Substitutions in a nanobody designed against a DUF493 domain protein

The chemical problem at this site was to cover nonpolar side chains on a set of strands while accommodating the arginines among them and the polar face of a neighbouring helix. The target was a DUF493 domain-containing protein from an Anaerolineaceae bacterium, and the binder was a 119-residue nanobody. All structures and binding outcomes described here were computed, not measured.

Target sequence, possibly one domain of the protein: MDEQSQPQLEFPLLFPLRIIGEEAEDFEEFVLEIVRRHVPDLLSENVVSRLSREQRYRSISVEFIAQNRAQVDNLCQELSQHKRIKMLL

Starting nanobody: EVQLQESGGGLVQAGGSLRLSCAASGRTSSIALVGWFRQAPGKEREFVAEIRKILGFPYYADSVKGRFTISRDNAKNTVYLQMNSLKPEDTAVYYCAAVGEDEFEWAYWGQGTQVTVSS

Here is the predicted structure of the unmutated complex.
Amino acid sequence: MDEQSQPQLEFPLLFPLRIIGEEAEDFEEFVLEIVRRHVPDLLSENVVSRLSREQRYRSISVEFIAQNRAQVDNLCQELSQHKRIKMLL
Amino acid sequence: EVQLQESGGGLVQAGGSLRLSCAASGRTSSIALVGWFRQAPGKEREFVAEIRKILGFPYYADSVKGRFTISRDNAKNTVYLQMNSLKPEDTAVYYCAAVGEDEFEWAYWGQGTQVTVSS
């Protein structure tokens, strides 16, 4: 059988995502513009911004109700295309 | 504290396959991301592939897409890198690395395993 041991997720579900890139004044705005294209009803209280210890990186954490696998895949694919985004968690 | 141990490296002919394993121990519940990096002699360490705890969603460097597959066995706390259609330029020391839930960078590293692809 497959080596993947984790069961497939059932949608809709609450999807947490952390988006990390180099700190810049406009980084949160840049990230949220992309996220809102895929999650137009994202609530501001479901967005948390944190700075790394060395203050080099910023993390934007979002939570939203994902409707299906394609929504998540499309969001992560678009985010991953940008050089400013170093890591998705 | 998390410890990572790679295995599965070796010598293989071009066109061949190898499977690398990365076994995690310690506080493994705090791991959010596991990845593979490689470093060839005289070159900087480069990203190869990663897999997230949530959904097991993989991401690959362009140079390995379609040839390498990362996967995970949560019961064994082990991440695998299946390497197919190997080329001499894949020759490197391969390192497993991990990012914890509260971290912004690759904080945990294994010792590395040598992969040598002969022409």
């Amino acid at each position: 059988m497959d080596e993947q041991s984790q069961p497939q997720l059932e949608f809709p579900l609450l999807f947490p995502l952390r988006i990390i890139g180099e700190e810049a004044e406009d980084f949160e705005e840049f990230v949220l513009e992309i996220v809102r294209r895929h999650v137009p009803d994202l609530l501001s209280e479901n967005v948390v911004s944190r700075l790394s210890r060395e203050q080099r990186y910023r993390s934007i954490s979002v939570e939203f109700i994902a409707q299906n696998r394609a929504q998540v895949d499309n969001l992560c694919q678009e985010l991953s295309q940008h050089k400013r985004i170093k890591m998705l968690l | 504290e998390v410890q990572l141990q790679e295995s599965g490296g070796g010598l293989v002919q071009a066109g061949g396959s190898l499977r690398l394993s990365c076994a995690a121990s310690g506080r493994t519940s705090s791991i959010a991301l596991v990845g593979w990096f490689r470093q060839a002699p005289g070159k900087e360490r480069e990203f190869v592939a990663e897999i997230r705890k949530i959904l097991g969603f993989p991401y690959y460097a362009d140079s390995v897409k379609g040839r390498f597959t990362i996967s995970r066995d949560n019961a064994k706390n082990t991440v695998y890198l299946q390497m197919n259609s190997l080329k001499p330029e894949d020759t490197a020391v391969y390192y497993c690395a991990a990012v914890g839930e509260d971290e912004f960078e690759w904080a945990y590293w294994g010792q590395g395993t040598q992969v040598t692809v002969s022409s």

Numbering is sequential along each chain and follows no antibody scheme. Target residues are always labelled as such, and all others belong to the binder. Each variant was made from the running best, initially the starting design, and compared with it.

1. A32->V + L55->P + E101->D left predicted binding essentially unchanged and was not carried forward. In CDR2, P55 lay against target L13, F15 and P16, whereas leucine had touched target L9 and F15. In CDR3, D101 kept the backbone hydrogen bond to target R18, an interaction that needs no particular side chain.

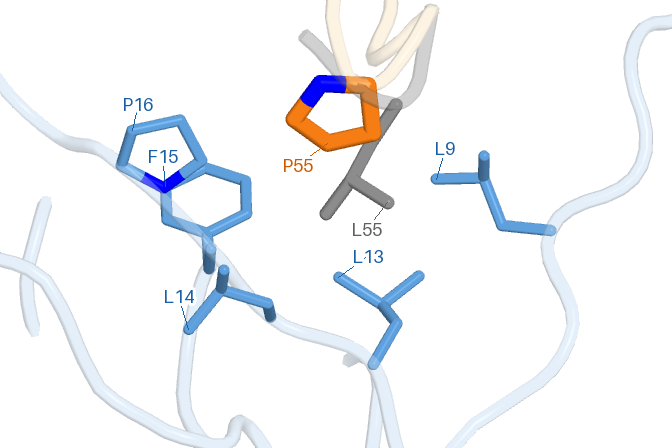
L55->P near target L9, L13, F15 and P16, with the old binder laid onto the new pose; in close-ups the old side chain is gray, the new one orange and target residues blue. Each close-up shows one of several predicted models, with close polar atoms joined by dashes; some don't hold up in repeat predictions, and the text doesn't count them.

2. I54->L + L55->S + F57->K + G100->R ranked far worse and yielded no reliable model of the complex. I54 and L55 had covered the nonpolar patch around target F15, and F57 had lain near target R69. Lost nonpolar contact or an unwelcome positive charge could have contributed.

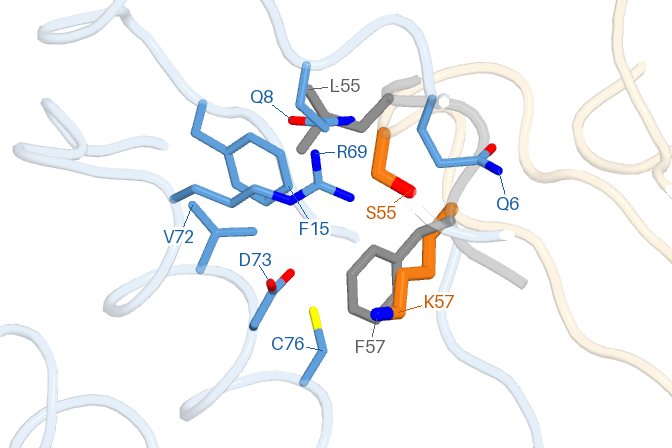
F57->K and L55->S near target F15, R69, D73 and C76.

3. V99->T + E103->S reduced predicted binding, and the pose became uncertain. V99 had rested on target M87 and L89, while the backbone of E103 had bonded to target R18. Threonine resembles valine in shape, but its hydroxyl may have suited those nonpolar neighbours poorly.

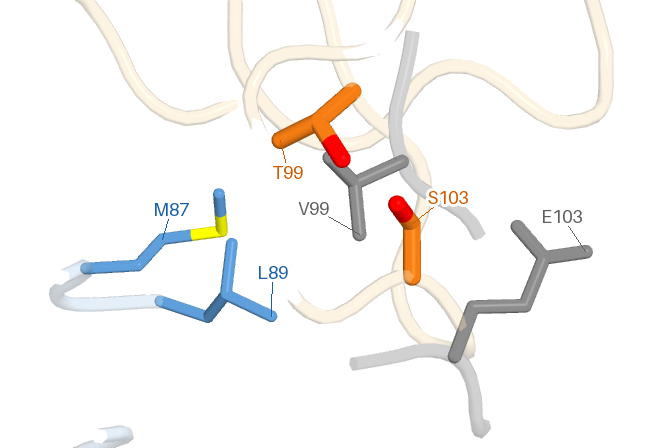
V99->T and E103->S with target M87 and L89.

4. R52->S alone was predicted to be harmful. The CDR2 arginine had lain against target L88 and L89, and with serine the binder could not be placed with confidence. The short side chain probably could not replace the contact made by arginine's long aliphatic stem.

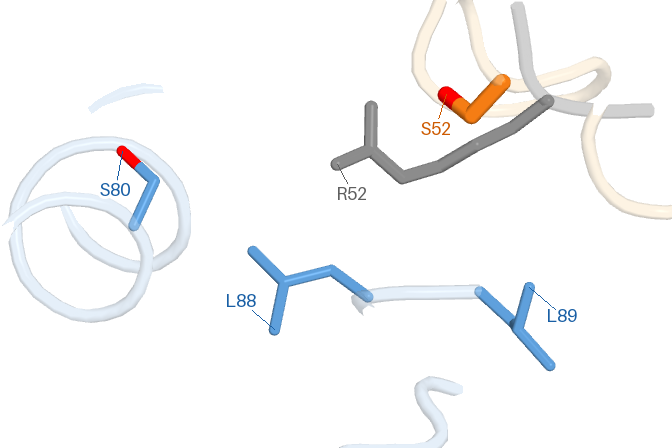
R52->S beside target S80, L88 and L89.

5. R52->Y + G100->R + E103->G + W106->F underperformed in silico, with no dependable pose. A rigid ring at position 52 may have fitted target L88 and L89 poorly, but the variant also altered CDR3, including the tryptophan on target M87, so the cause remained open.

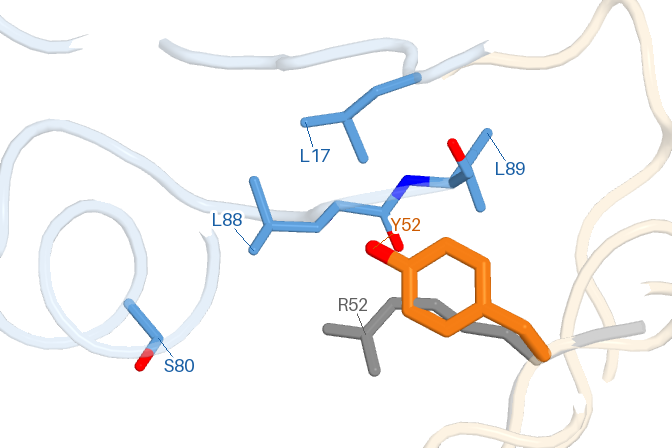
R52->Y near target L17, L88 and L89.

6. L55->G improved predicted binding and became the running best. Leucine had pressed against target L9 and F15, whereas glycine only grazed these and target R69. Since less contact gave a better result, the gain may have come from relieved crowding or from glycine's freedom to adopt unusual backbone angles.

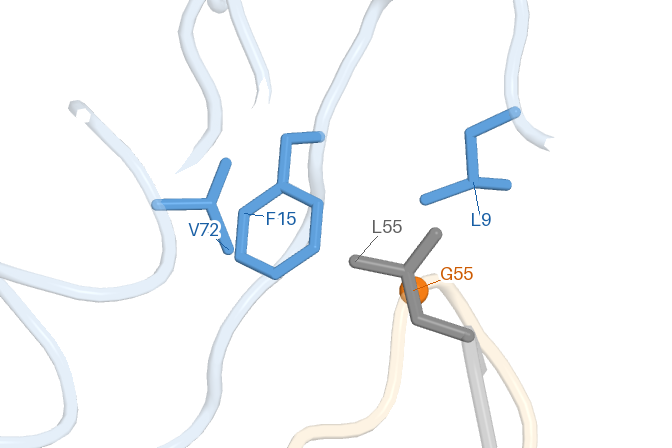
L55->G beside target L9, F15 and V72.

7. R52->M + F57->W + E101->R + W106->Y outperformed the running best in silico and replaced it. M52 gave up arginine's hydrogen bond to the target L89 backbone but nestled among target L17, L88 and L89, a fitting environment for a flexible nonpolar chain. W57 settled on target D73, C76 and Q77 in the helix, which phenylalanine had hardly reached. R101 and Y106 preserved their predecessors' contacts. The G55 backbone gained a hydrogen bond to target R69, while D102 lost a salt bridge to target R50. No single substitution could be credited.

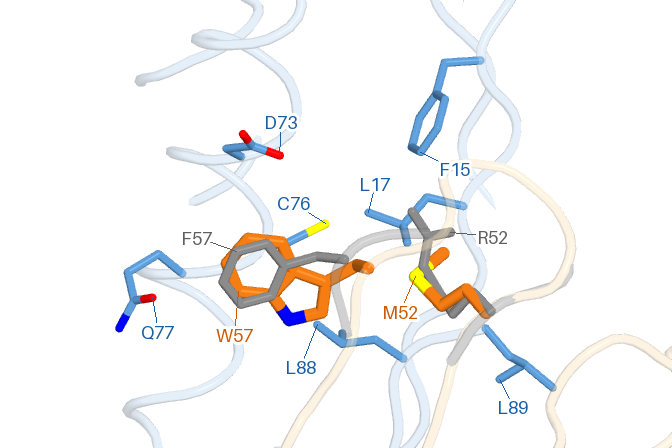
R52->M and F57->W with target L17, D73, C76, Q77, L88 and L89.

8. The predicted effect of G55->L + F104->M was strongly negative. Leucine touched target F15, but the backbone bond to target R69 disappeared, as did the contacts of I54 with target F15 and P16. In CDR3, F104 had spanned target I20 and the strands around target R50 and R58, and methionine covered less of that surface.

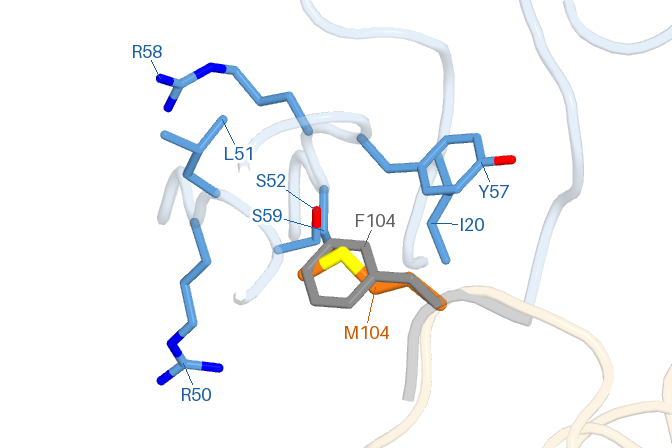
F104->M near target I20, R50, S52, Y57 and S59.

9. G55->L + W57->F + R101->E ranked far worse. L55 met target F15 and V72 without bonding to target R69, and I54 again lost target F15, suggesting that the leucine displaced its neighbour. F57 retained only target Q77, while E101 kept the backbone bond to target R18.

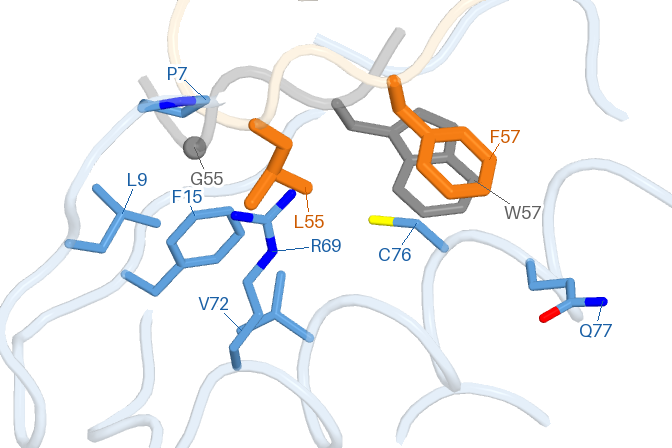
G55->L and W57->F with target F15, R69, V72 and Q77.

10. With V34->T + G55->L + W57->F + R101->D, predicted binding was reduced. Here L55 kept the bond to target R69 and added nonpolar contacts, F57 matched tryptophan's contacts on the helix, and the G100 backbone gained a bond to target R18. These contacts did not explain the decline, although it agreed with the earlier preference for glycine over leucine at position 55.

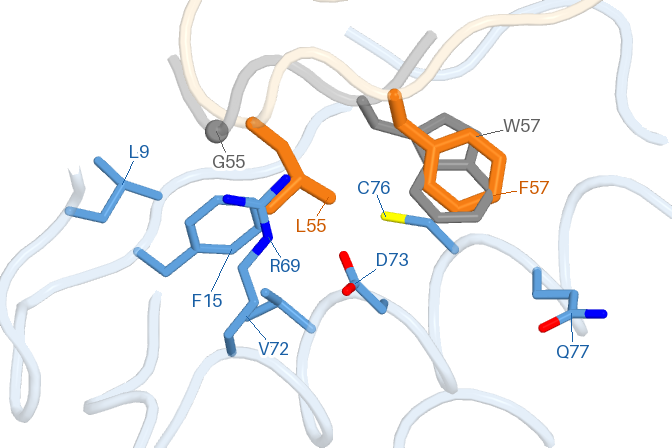
G55->L and W57->F with target F15, R69, D73, C76 and Q77.

11. S29->F + V34->T + P58->T was predicted to be helpful and was adopted as the running best. None of these positions touched the target consistently, before or after. The salt bridge between D102 and target R50 returned, so an indirect effect on loop conformation was possible.

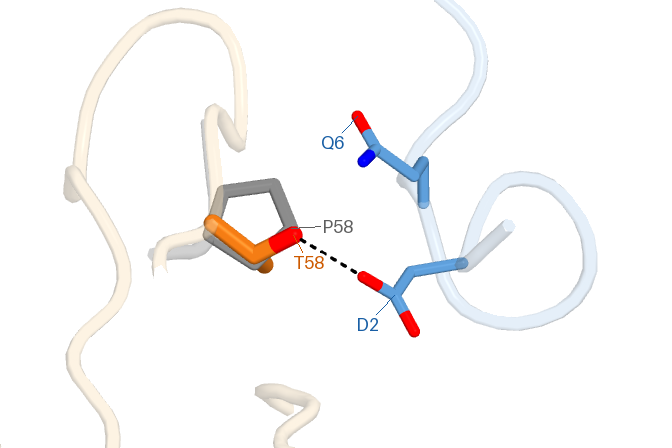
P58->T with target D2 and Q6.

12. R101->Y + D102->Q + E105->S + Y106->I sharply reduced predicted binding and left no trustworthy pose. The variant removed the charge that had paired with target R50 and the ring that had rested on target M87. Either loss, or a reshaped CDR3, could have been responsible.

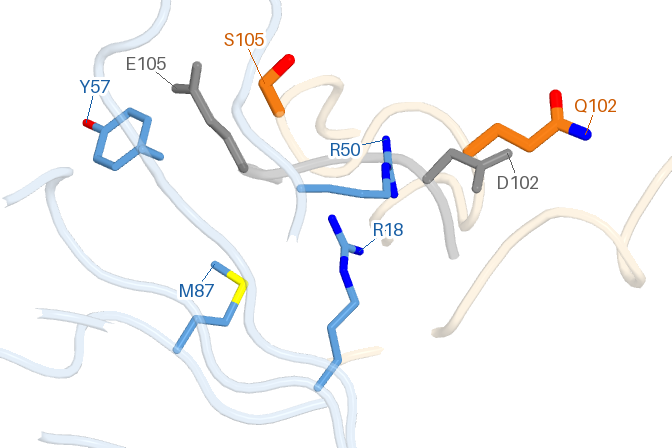
E105->S and D102->Q near target R18, R50, Y57 and M87, with the variant laid onto the earlier design's pose.

13. L33->I + I54->T + W57->L + F104->Y underperformed badly in silico, and its placement was uncertain. Several nonpolar contacts were altered at once, including those of L33 in CDR1 with target M87 and L89. The new hydroxyls at positions 54 and 104 may have been costly to bury.

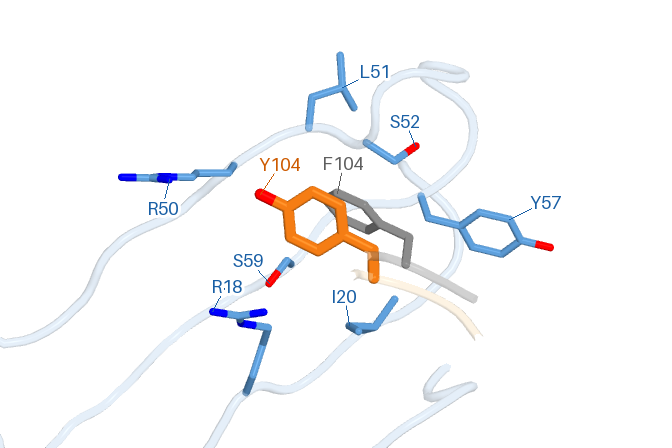
F104->Y near target I20, R50, Y57 and S59.

14. F104->E alone had a large negative predicted effect. Glutamate still touched target I20, S52 and Y57 but no longer reached target R50, L51, R58 or S59, and the D102 salt bridge was lost. Despite the nearby arginines, this surface apparently preferred a broad nonpolar ring to a carboxylate.

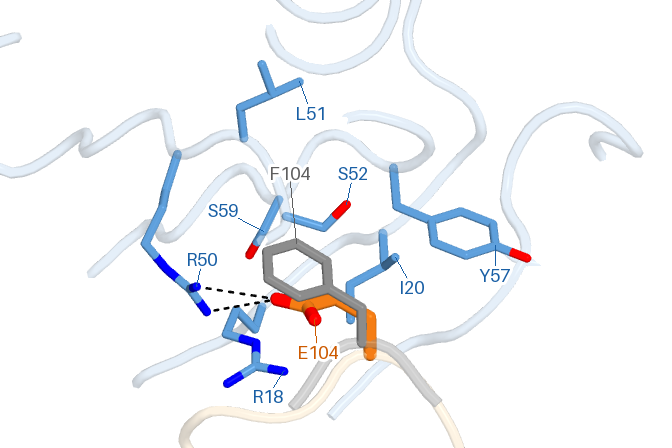
F104->E near target I20, R50, S52 and Y57.

15. L33->F + I54->R + F104->I + Y106->L was predicted to be very harmful, and no convincing complex emerged. It introduced a charge where I54 had met target F15 and P16, enlarged residue 33 and removed two CDR3 rings. Their separate costs could not be resolved.

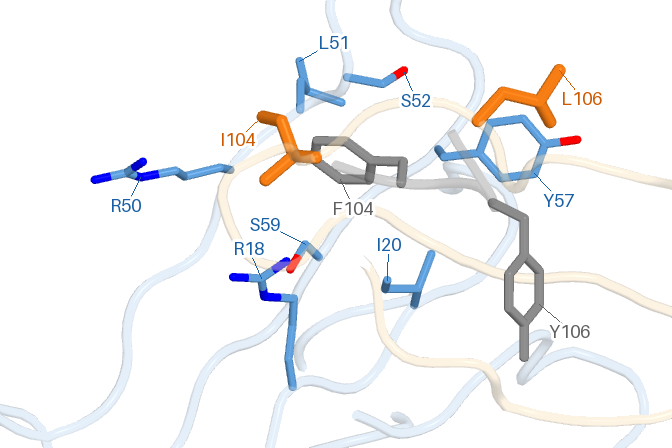
F104->I and Y106->L with target I20, R50, Y57 and S59.

16. G56->R ranked worse. Glycine had only brushed target Q6 and R69, whereas arginine leaned on target Q6, and the D102 salt bridge to target R50 disappeared. Positive charge near target R69, or lost flexibility in CDR2, may have outweighed the added contact.

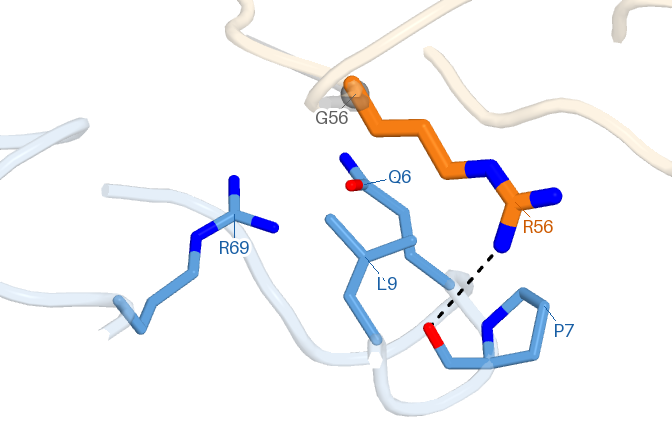
G56->R beside target Q6 and R69.

17. For G55->R + Y59->H + V99->D + R101->I, predicted binding fell steeply and the pose was unresolved. Arginine replaced the glycine that had bonded to target R69, and aspartate replaced the valine on target M87 and L89. Both charges were plausibly mismatched to their surroundings.

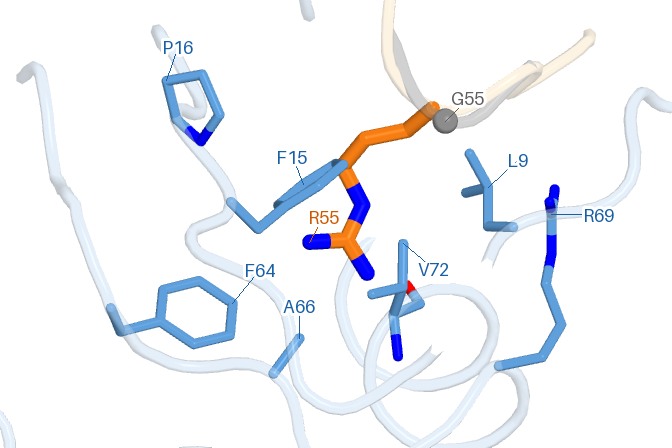
G55->R near target F15, R69 and V72, with the variant laid onto the earlier design's pose.

18. L33->I + I54->V ranked far worse, without a credible pose. Both substitutions kept nonpolar character, moving a branch at position 33 and removing one carbon at position 54. This suggested that exact shape mattered against target M87 and L89, against target F15 and P16, or both.

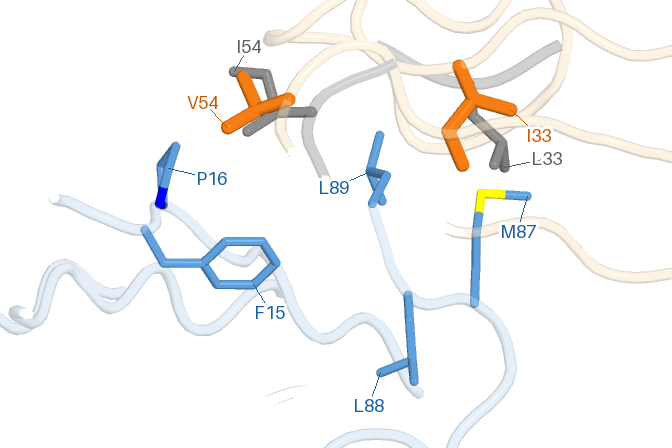
L33->I and I54->V with target F15, P16, M87 and L89.

19. W57->F + Y59->R improved predicted binding and was carried forward. Compared with tryptophan, F57 left target D73, kept target C76 and Q77, and reached target S80 and L88. R59 only skimmed target S80, on which tyrosine had rested. Replacing the tyrosine may have made room for F57, which had appeared in poorer variants alongside Y59 and L55, but neither substitution was tested alone.

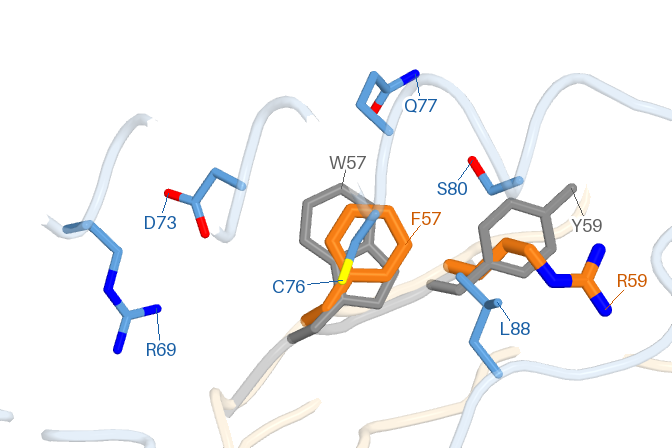
W57->F and Y59->R with target D73, C76, Q77, S80 and L88.

Variant 19 was the best design overall and ranked far better in silico than the start, with a confidently modelled interface. It carried S29->F + V34->T + R52->M + L55->G + P58->T + Y59->R + E101->R + W106->Y, with position 57 restored to phenylalanine.

Final nanobody: EVQLQESGGGLVQAGGSLRLSCAASGRTFSIALTGWFRQAPGKEREFVAEIMKIGGFTRYADSVKGRFTISRDNAKNTVYLQMNSLKPEDTAVYYCAAVGRDEFEYAYWGQGTQVTVSS

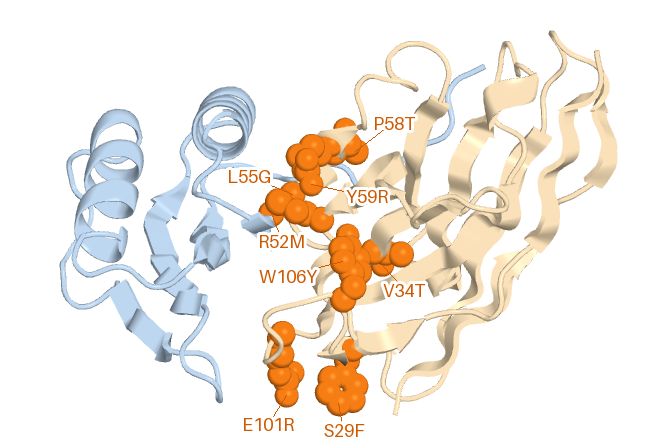
The whole final complex, with the target pale blue, the binder pale orange and side chains that differ from the start as orange spheres.

Taken together, the predictions favored closely fitted nonpolar side chains: F104 across target I20 and Y57, I54 on target F15 and P16, and L33 and V99 on target M87 and L89, with an aromatic residue at 106 beside them. They also favored a long, flexible chain at 52 against target L88 and L89, an aromatic ring at 57 on the helix, and glycine at 55 and 56 near target R69. The hydrogen bonds to target R18 came from the backbone at 101 and 103, and the one at 101 persisted with acidic or basic side chains. The D102 salt bridge was not required for every gain.

The clearest choices to avoid, each tested alone, were glutamate at 104, serine at 52, leucine at 55 and arginine at 56. On weaker evidence from combined substitutions, the predictions also disfavored polar groups at 54 and 99, and even conservative reshaping of L33 and I54 together.